# Minibinder variants against a bacterial L-2-amino-thiazoline-4-carboxylic acid hydrolase

Target sequence: MISMANRIETIPEKTRWELATKGLTGAYIAISNALKRAAGQKKFEEFNGPLWYEAGKGAKEFAKTLGLPTETAGDVEGVTHLLAQASMGPEFVFEVAESTKDRCVGTTTQCPWHRRWKEQGVDFDTCGVGHQRWGDGAVESLNPNFTFKLTKNMVRGDPHCEWVVERKK

Starting binder sequence: MKKKVSKKLLKEFRDLMVEYAQLMDSPKDLLDAIQLTNQFSILPELGDGEAFEKALKEAKEVVRKFKERKKK

Predicted structure:
């Protein structure tokens, strides 16, 4: 007999989102660790960078579909927050430390990637290249007048992650 | 009541991922590995050791075929 527990409808939609995004972030950290152990940090970064750069380009269609503005630094940085939360889960807590038309500084102290990193006992920089390249792809695709720079990183020992979206000079 | 995922199965999974990682030669291989790995992050949360073991048998076959492709 097929029980109701074997149907997707018995799992609340918020829980499905939480499980799916926890699964994705956990899988990424696990295979990143395997690649680092098998081939070293440089090989990991070599594959990681292009993967996340292409993923970041999805921000353009995301913003277009939802009608999100992309004119100011705050607009562009805000799209990246919303995309990250929607696709990577509710464990993200973002703050905006500075926002003008030309410059926006975002931070986080709570990140699903960092949580899985800690849970799995991973001890190397899984995020520096990937976060930077994701931001490059996302910001370039949203508004080419801006750049993205990761400036602080919790897996390197900083108390929070920090990045800057800034208008090109 | 479902059987939990054993430490032995977790080790087999980790070792299999290292085998796969040793042969990766592109970002696409990394993407494919993430997709292969995804359910192994969820099944321990659900406490389903039988499903994990079945998935691991299937993943071993995927990795075997991957190794064959890389030998060419």
């Amino acid at each position: 007999m097929i029980s109701m527990a074997n149907r997707i409808e018995t799992i609340p939609e918020k829980t499905r989102w939480e499980l799916a995004t926890k699964g994705l972030t956990g899988a990424y950290i696990a295979i990143s660790n395997a690649l680092k152990r098998a081939a070293g940090q440089k090989k990991f970064e070599e594959f990681n960078g292009p993967l996340w750069y292409e993923a970041g380009k999805g921000a353009k269609e995301f913003a277009k579909t939802l009608g999100l503005p992309t004119e100011t630094a705050g607009d562009v940085e805000g799209v990246t927050h919303l995309l990250a939360q929607a696709s990577m889960g509710p464990e993200f807590v973002f703050e905006v430390a500075e926002s003008t038309k030309d410059r926006c500084v975002g931070t986080t102290t709570q990140c699903p990637w960092h949580r899985r990193w800690k849970e799995q006992g991973v001890d190397f920089d899984t995020c520096g290249v990937g976060h930077q390249r994701w931001g490059d792809g996302a910001v370039e695709s949203l508004n080419p007048n801006f750049t993205f720079k990761l400036t602080k990183n919790m897996v390197r020992g900083d108390p929070h992650c920090e990045w800057v979206v800034e208008r090109k000079k | 009541m479902k059987k939990k995922v054993s430490k032995k199965l977790l080790k087999e999974f980790r070792d299999l991922m290292v085998e796969y990682a040793q042969l990766m030669d592109s970002p696409k291989d990394l993407l494919d590995a993430i997709q292969l790995t995804n359910q192994f992050s969820i099944l321990p949360e659900l406490g389903d050791g039988e499903a994990f073991e079945k998935a691991l048998k299937e993943a071993k076959e995927v990795v075997r075929k991957f190794k064959e492709r890389k030998k060419k």

All structures and binding effects here are computed predictions, and experiments might show something different.

## The binder's loop and the first half of helix 2

The first variant, S26D, changes a loop serine of the binder that only grazes target F47. It ranks lower than the starting design and cannot be placed reliably on the target. A negative charge may be costly beside an aromatic surface, although no dependable contacts are available to support this.

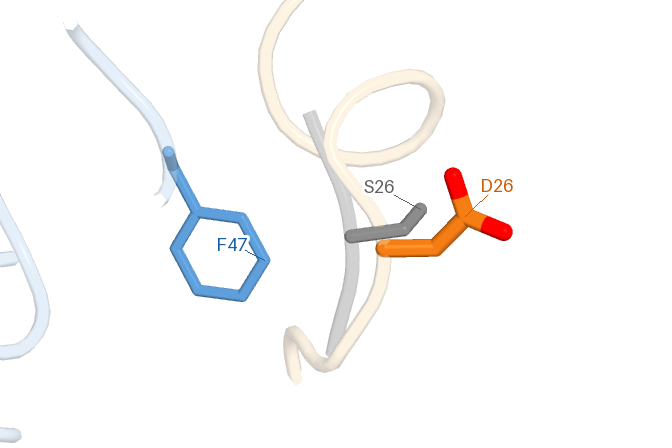
S26D, with the old side chain in gray, the new one in orange and target F47 in blue. These views use one predicted model apiece and draw its polar contacts as dashes; a bond that most other predictions lack is treated as absent in the text.

I34G removes a helix 2 side chain that rests against target Y28. Predicted binding is weaker, and the bound arrangement is uncertain. Glycine offers no side chain for nonpolar contact and tends to destabilize helices, so either effect could contribute.

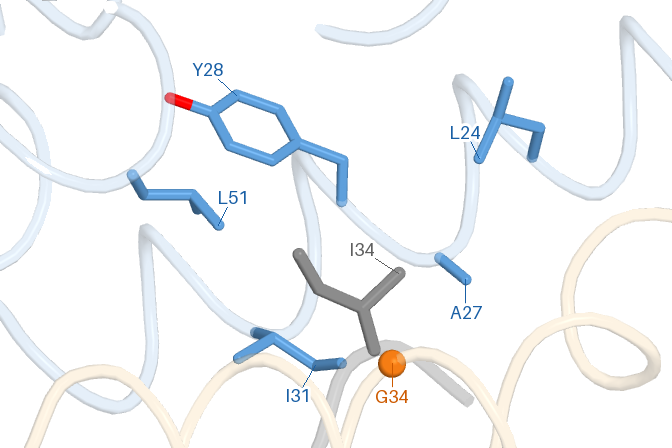
I34G near target L24, A27, Y28, I31 and L51.

In the loop, M24R replaces a methionine that touches target I31, L35 and F47. The substitution is expected to reduce affinity, so the starting sequence remains the working design. No well-defined complex emerges, plausibly because arginine brings a charge to a hydrophobic patch.

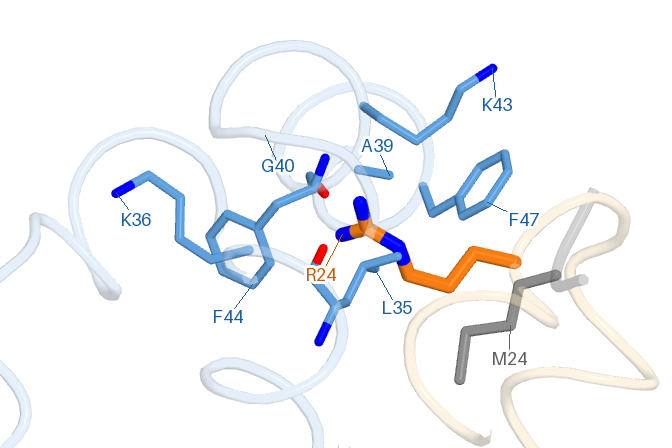
M24R, overlaid on the earlier design's pose, with target residues including L35, K36, F44 and F47.

L30F enlarges a helix 2 leucine that contacts target I31, F47 and L51. This variant is predicted to bind far better and becomes the working design. The phenylalanine meets target Y28, I31, S32, L35, N48 and L51. Binder L31 also gains contact with target L51 and binder T37 with target I31, while binder M24 loses target I31. The ring may fit between the target helices better than leucine does, though the wider contact need not be the cause of the gain.

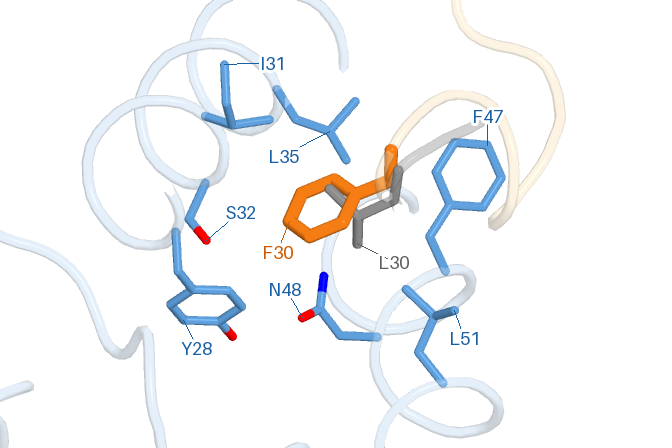
L30F among target Y28, I31, S32, L35, F47, N48 and L51.

## The target helix from G23 to A38

A21G/S41V alters both binder helices. A21 in helix 1 lies against target A34 and L35, while S41 in helix 2 touches target G23 and G26 and hydrogen-bonds to the backbone of A27. The pair ranks far lower than the working design. G21 only brushes target L35 and A38, and V41 contacts target G23, G26 and A27 without the hydrogen bond. Looser packing in helix 1 or the missing bond could be responsible, but the two effects cannot be separated.

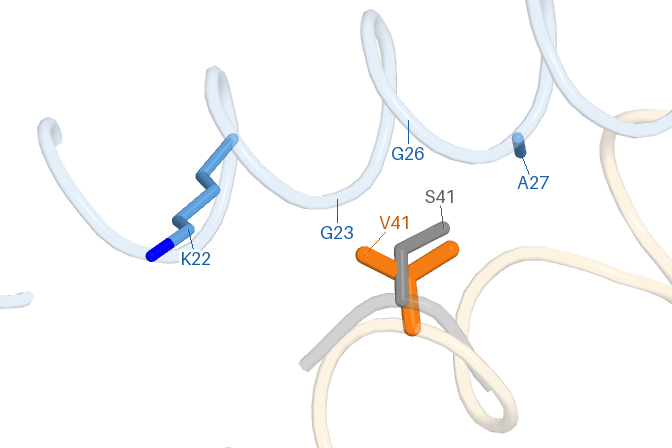
S41V beside target K22, G23, G26 and A27.

M17L/T37V changes a helix 1 methionine and a helix 2 threonine, both of which touch target I31. Predicted binding is stronger, and both substitutions are carried forward. Each new residue keeps that contact, with L17 adding target A30 and V37 adding target A27. Among other shifts, binder I34 reaches target I31 and binder N38 gains a hydrogen bond to the backbone of target L24. Valine has a methyl group where threonine has a hydroxyl, and leucine is less flexible than methionine. Both features may suit this nonpolar surface, but neither substitution can be credited alone.

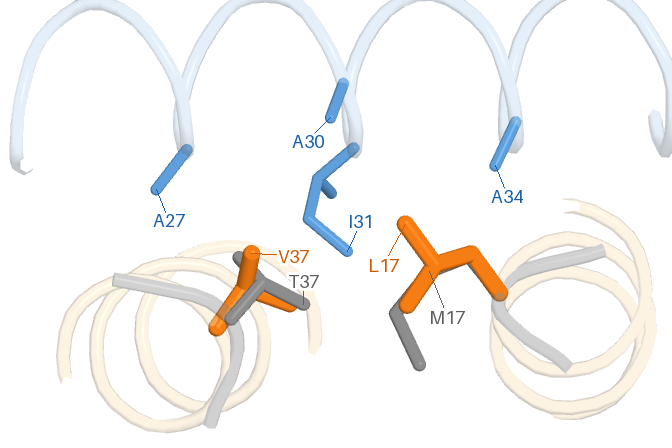
M17L/T37V with target A27, A30, I31 and A34.

V37I adds a carbon to the valine now facing target A27 and I31. Predicted binding is essentially unchanged, and the working design keeps valine. Isoleucine touches the same target residues, which suggests that the site tolerates a little more nonpolar bulk without rewarding it.

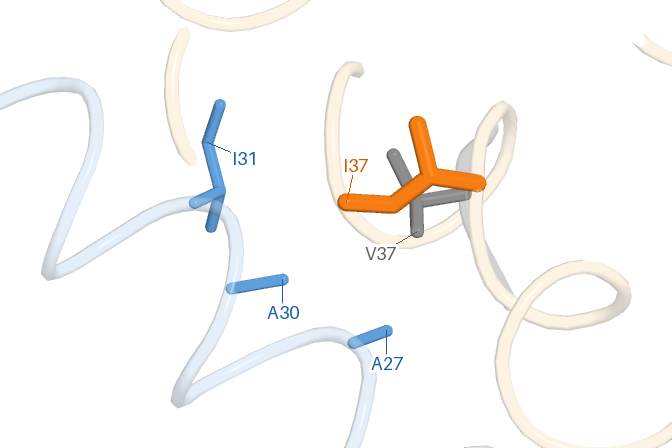
V37I beside target A27, A30 and I31.

V37E puts an acidic residue in place of the same valine, opposite target A27 and I31. It is predicted to weaken binding greatly. The glutamate still reaches both residues and adds target A30, so the likely problem is chemistry: a carboxylate partly shielded from water finds no compensating partner among these side chains.

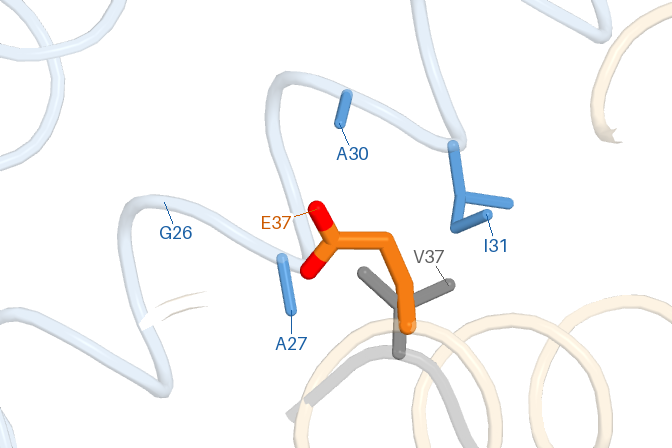
V37E with target G26, A27, A30 and I31.

A21V/S26D enlarges the alanine that meets target A34 and L35 and again changes the loop serine at the edge of target F47. The variant ranks far lower, with no trustworthy placement on the target. Branched valine may crowd the close approach of helix 1. However, S26D alone lowers the rank of the starting design, so the share due to A21V is unknown.

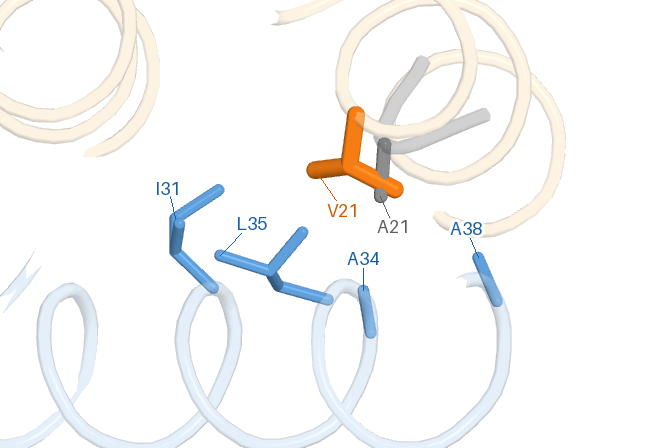
A21V near target I31, A34, L35 and A38.

## Positions along both binder helices

F30Q exchanges the ring that now contacts target Y28, I31, S32, L35, F44 and L51 for a polar amide. The variant ranks about level with the working design, which retains F30. Glutamine touches target F47 and L51, binder P27 gains target P50, and binder L31 loses target L51. These contacts do not explain the tie. Despite the large gain from L30F, an aromatic ring appears not to be required in this background.

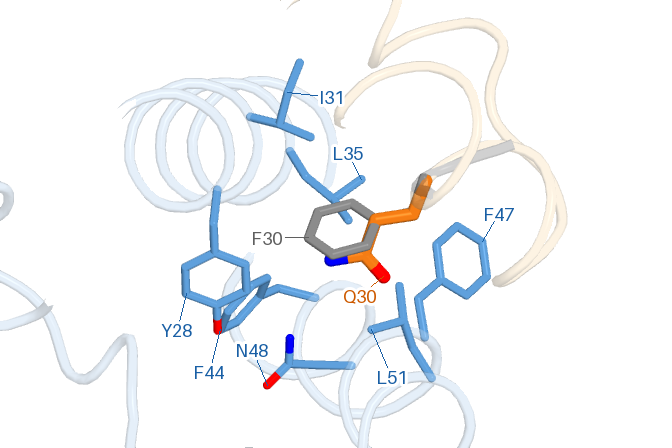
F30Q among target Y28, I31, L35, F44, F47, N48 and L51.

V18Y/P27W introduces aromatic residues at a helix 1 valine touching target A34 and R37 and at the proline that begins helix 2 against target F47. Predicted binding is much weaker, and the model does not settle on a reliable complex. Either ring could be too bulky for its site, and losing proline could also alter the turn into the helix.

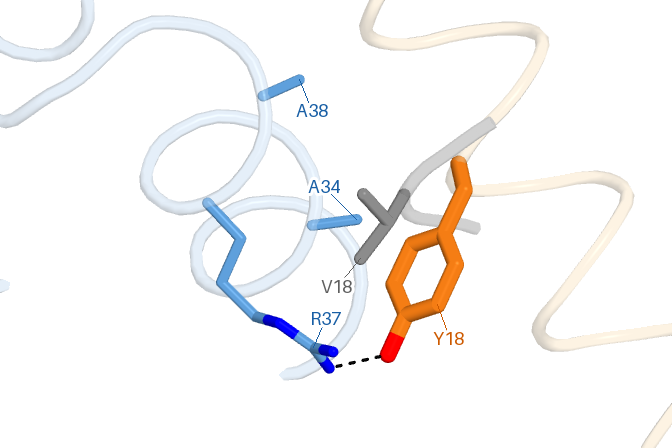
V18Y beside target A34, R37 and A38.

I34Q places a polar side chain where isoleucine lies against target Y28 and I31. This variant is predicted to bind worse. Q34 keeps target Y28, but both it and binder V37 lose target I31, although binder M24 regains that contact. Together with I34G, this suggests that position 34 benefits from a substantial hydrophobic side chain.

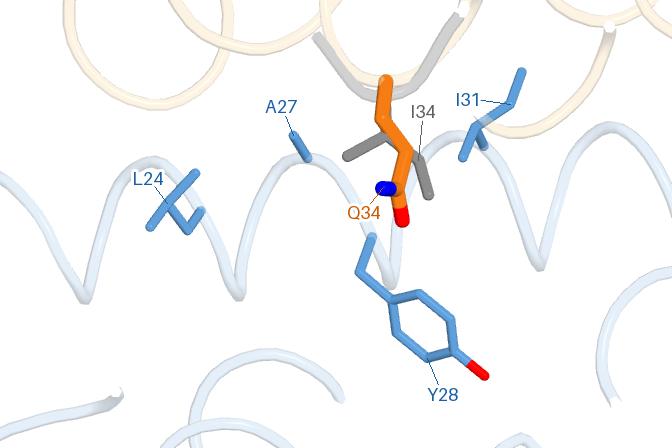
I34Q with target L24, A27, Y28 and I31.

N38F/S41T changes two helix 2 residues that hydrogen-bond to the target backbone: N38 to L24, which it also rests against, and S41 to G23. The combination is expected to reduce affinity. T41 preserves its bond and touches target G26 and A27, whereas F38 contacts target G23 and L24 with no hydrogen bond. The missing bond is a plausible cause, though this pair does not isolate it.

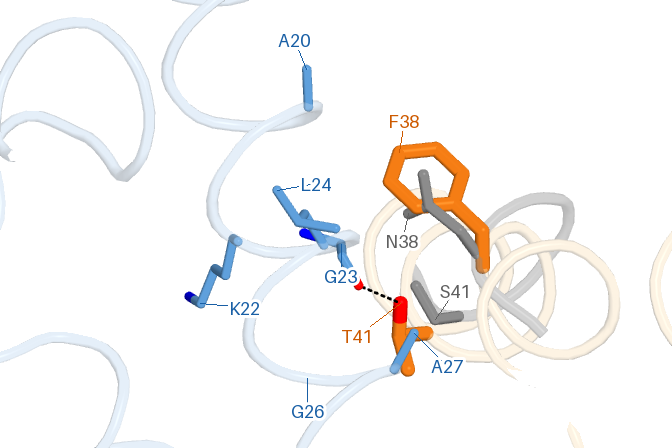
N38F/S41T near target A20, K22, G23, L24, G26 and A27.

S26D/I34G combines substitutions at the serine that skims target F47 and the isoleucine that contacts target Y28 and I31. It ranks far below the working design, and its binding geometry is unresolved. Each substitution is unfavorable alone in the starting design, so their penalties probably accumulate.

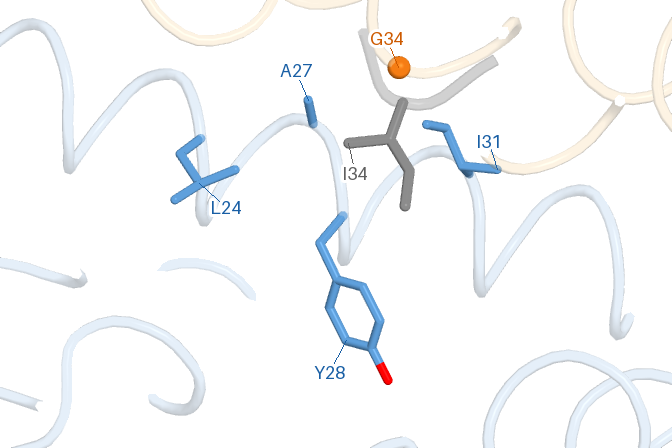
I34G beside target L24, A27, Y28 and I31.

## Polar positions toward the ends of the interface

R14D reverses the charge of a helix 1 arginine that has no persistent contact with the target. The substitution is predicted to strengthen binding and enters the working design. D14 forms a salt bridge with target R37, while binder V18 loses contact with target A34. The gain probably comes from placing a complementary charge beside R37, and perhaps from relieving repulsion between the arginines.

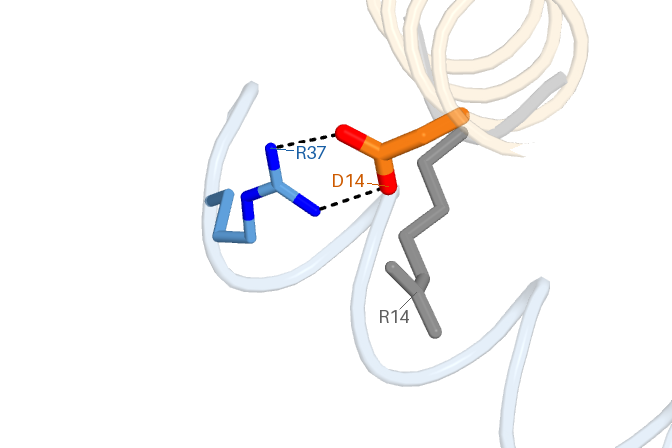
R14D with target R37.

N38F, now on its own, replaces the asparagine that touches target L24 and hydrogen-bonds to its backbone. The variant ranks lower, so N38 stays. The ring contacts target A20, G23 and L24 but cannot supply the bond. Among other changes, binder F30 loses target F47 and binder V37 loses target I31. The added nonpolar contact apparently fails to offset these losses, and N38F may likewise account for the N38F/S41T result.

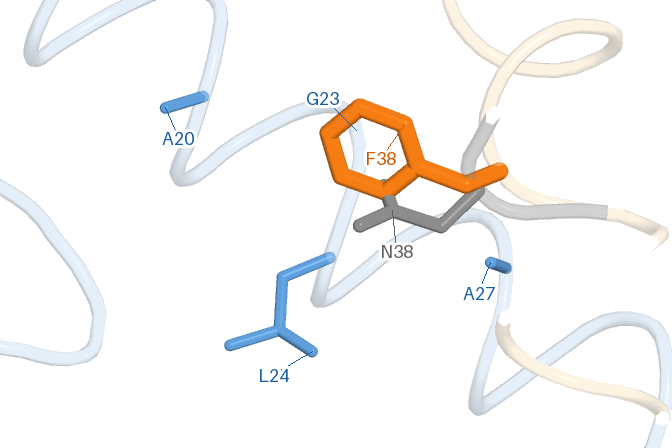
N38F beside target A20, G23, L24 and A27.

## The interface as a whole

The highest-ranked design carries R14D/M17L/L30F/T37V. It is predicted to bind far better than the starting design, and its interface is modelled with confidence.

Final binder sequence: MKKKVSKKLLKEFDDLLVEYAQLMDSPKDFLDAIQLVNQFSILPELGDGEAFEKALKEAKEVVRKFKERKKK

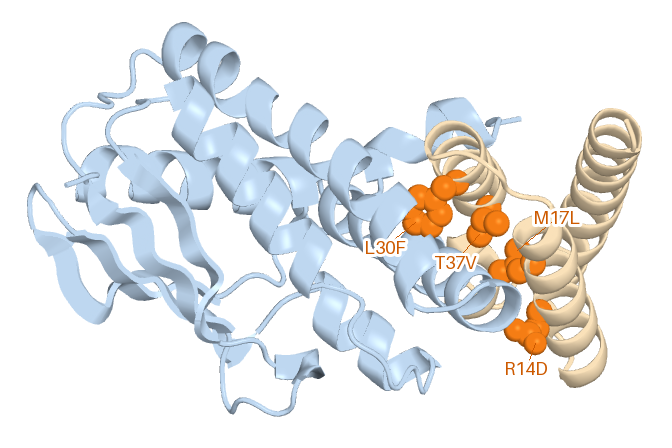
The final complex, with the target in pale blue, the binder in pale orange and the side chains that differ from the start as orange spheres.

The predictions favor a binder that surrounds target I31 and the neighboring A27, Y28 and A30 with nonpolar side chains. These are leucine at binder position 17, isoleucine at 34 and valine or isoleucine at 37, although the gain from L17 and V37 is established only for the pair. At binder position 30, phenylalanine spans the target helices and ranks far above leucine, but glutamine does about as well in a later background.

Around this center, the favored polar residues have specific partners: binder D14 pairs with target R37, and binder N38 bonds to the backbone of target L24. The final model also has binder S41 bonded to the backbone of target G23 and binder E45 in a salt bridge with target K22, though no variant isolates either contribution.

The predictions argue against arginine at binder position 24, aspartate at 26 and glutamate at 37, all of which bring charge near hydrophobic target residues. They also disfavor glycine or glutamine at 34 and phenylalanine at 38. On the less direct evidence of paired substitutions, they favor keeping alanine at 21 and avoiding large aromatic residues at 18 and 27.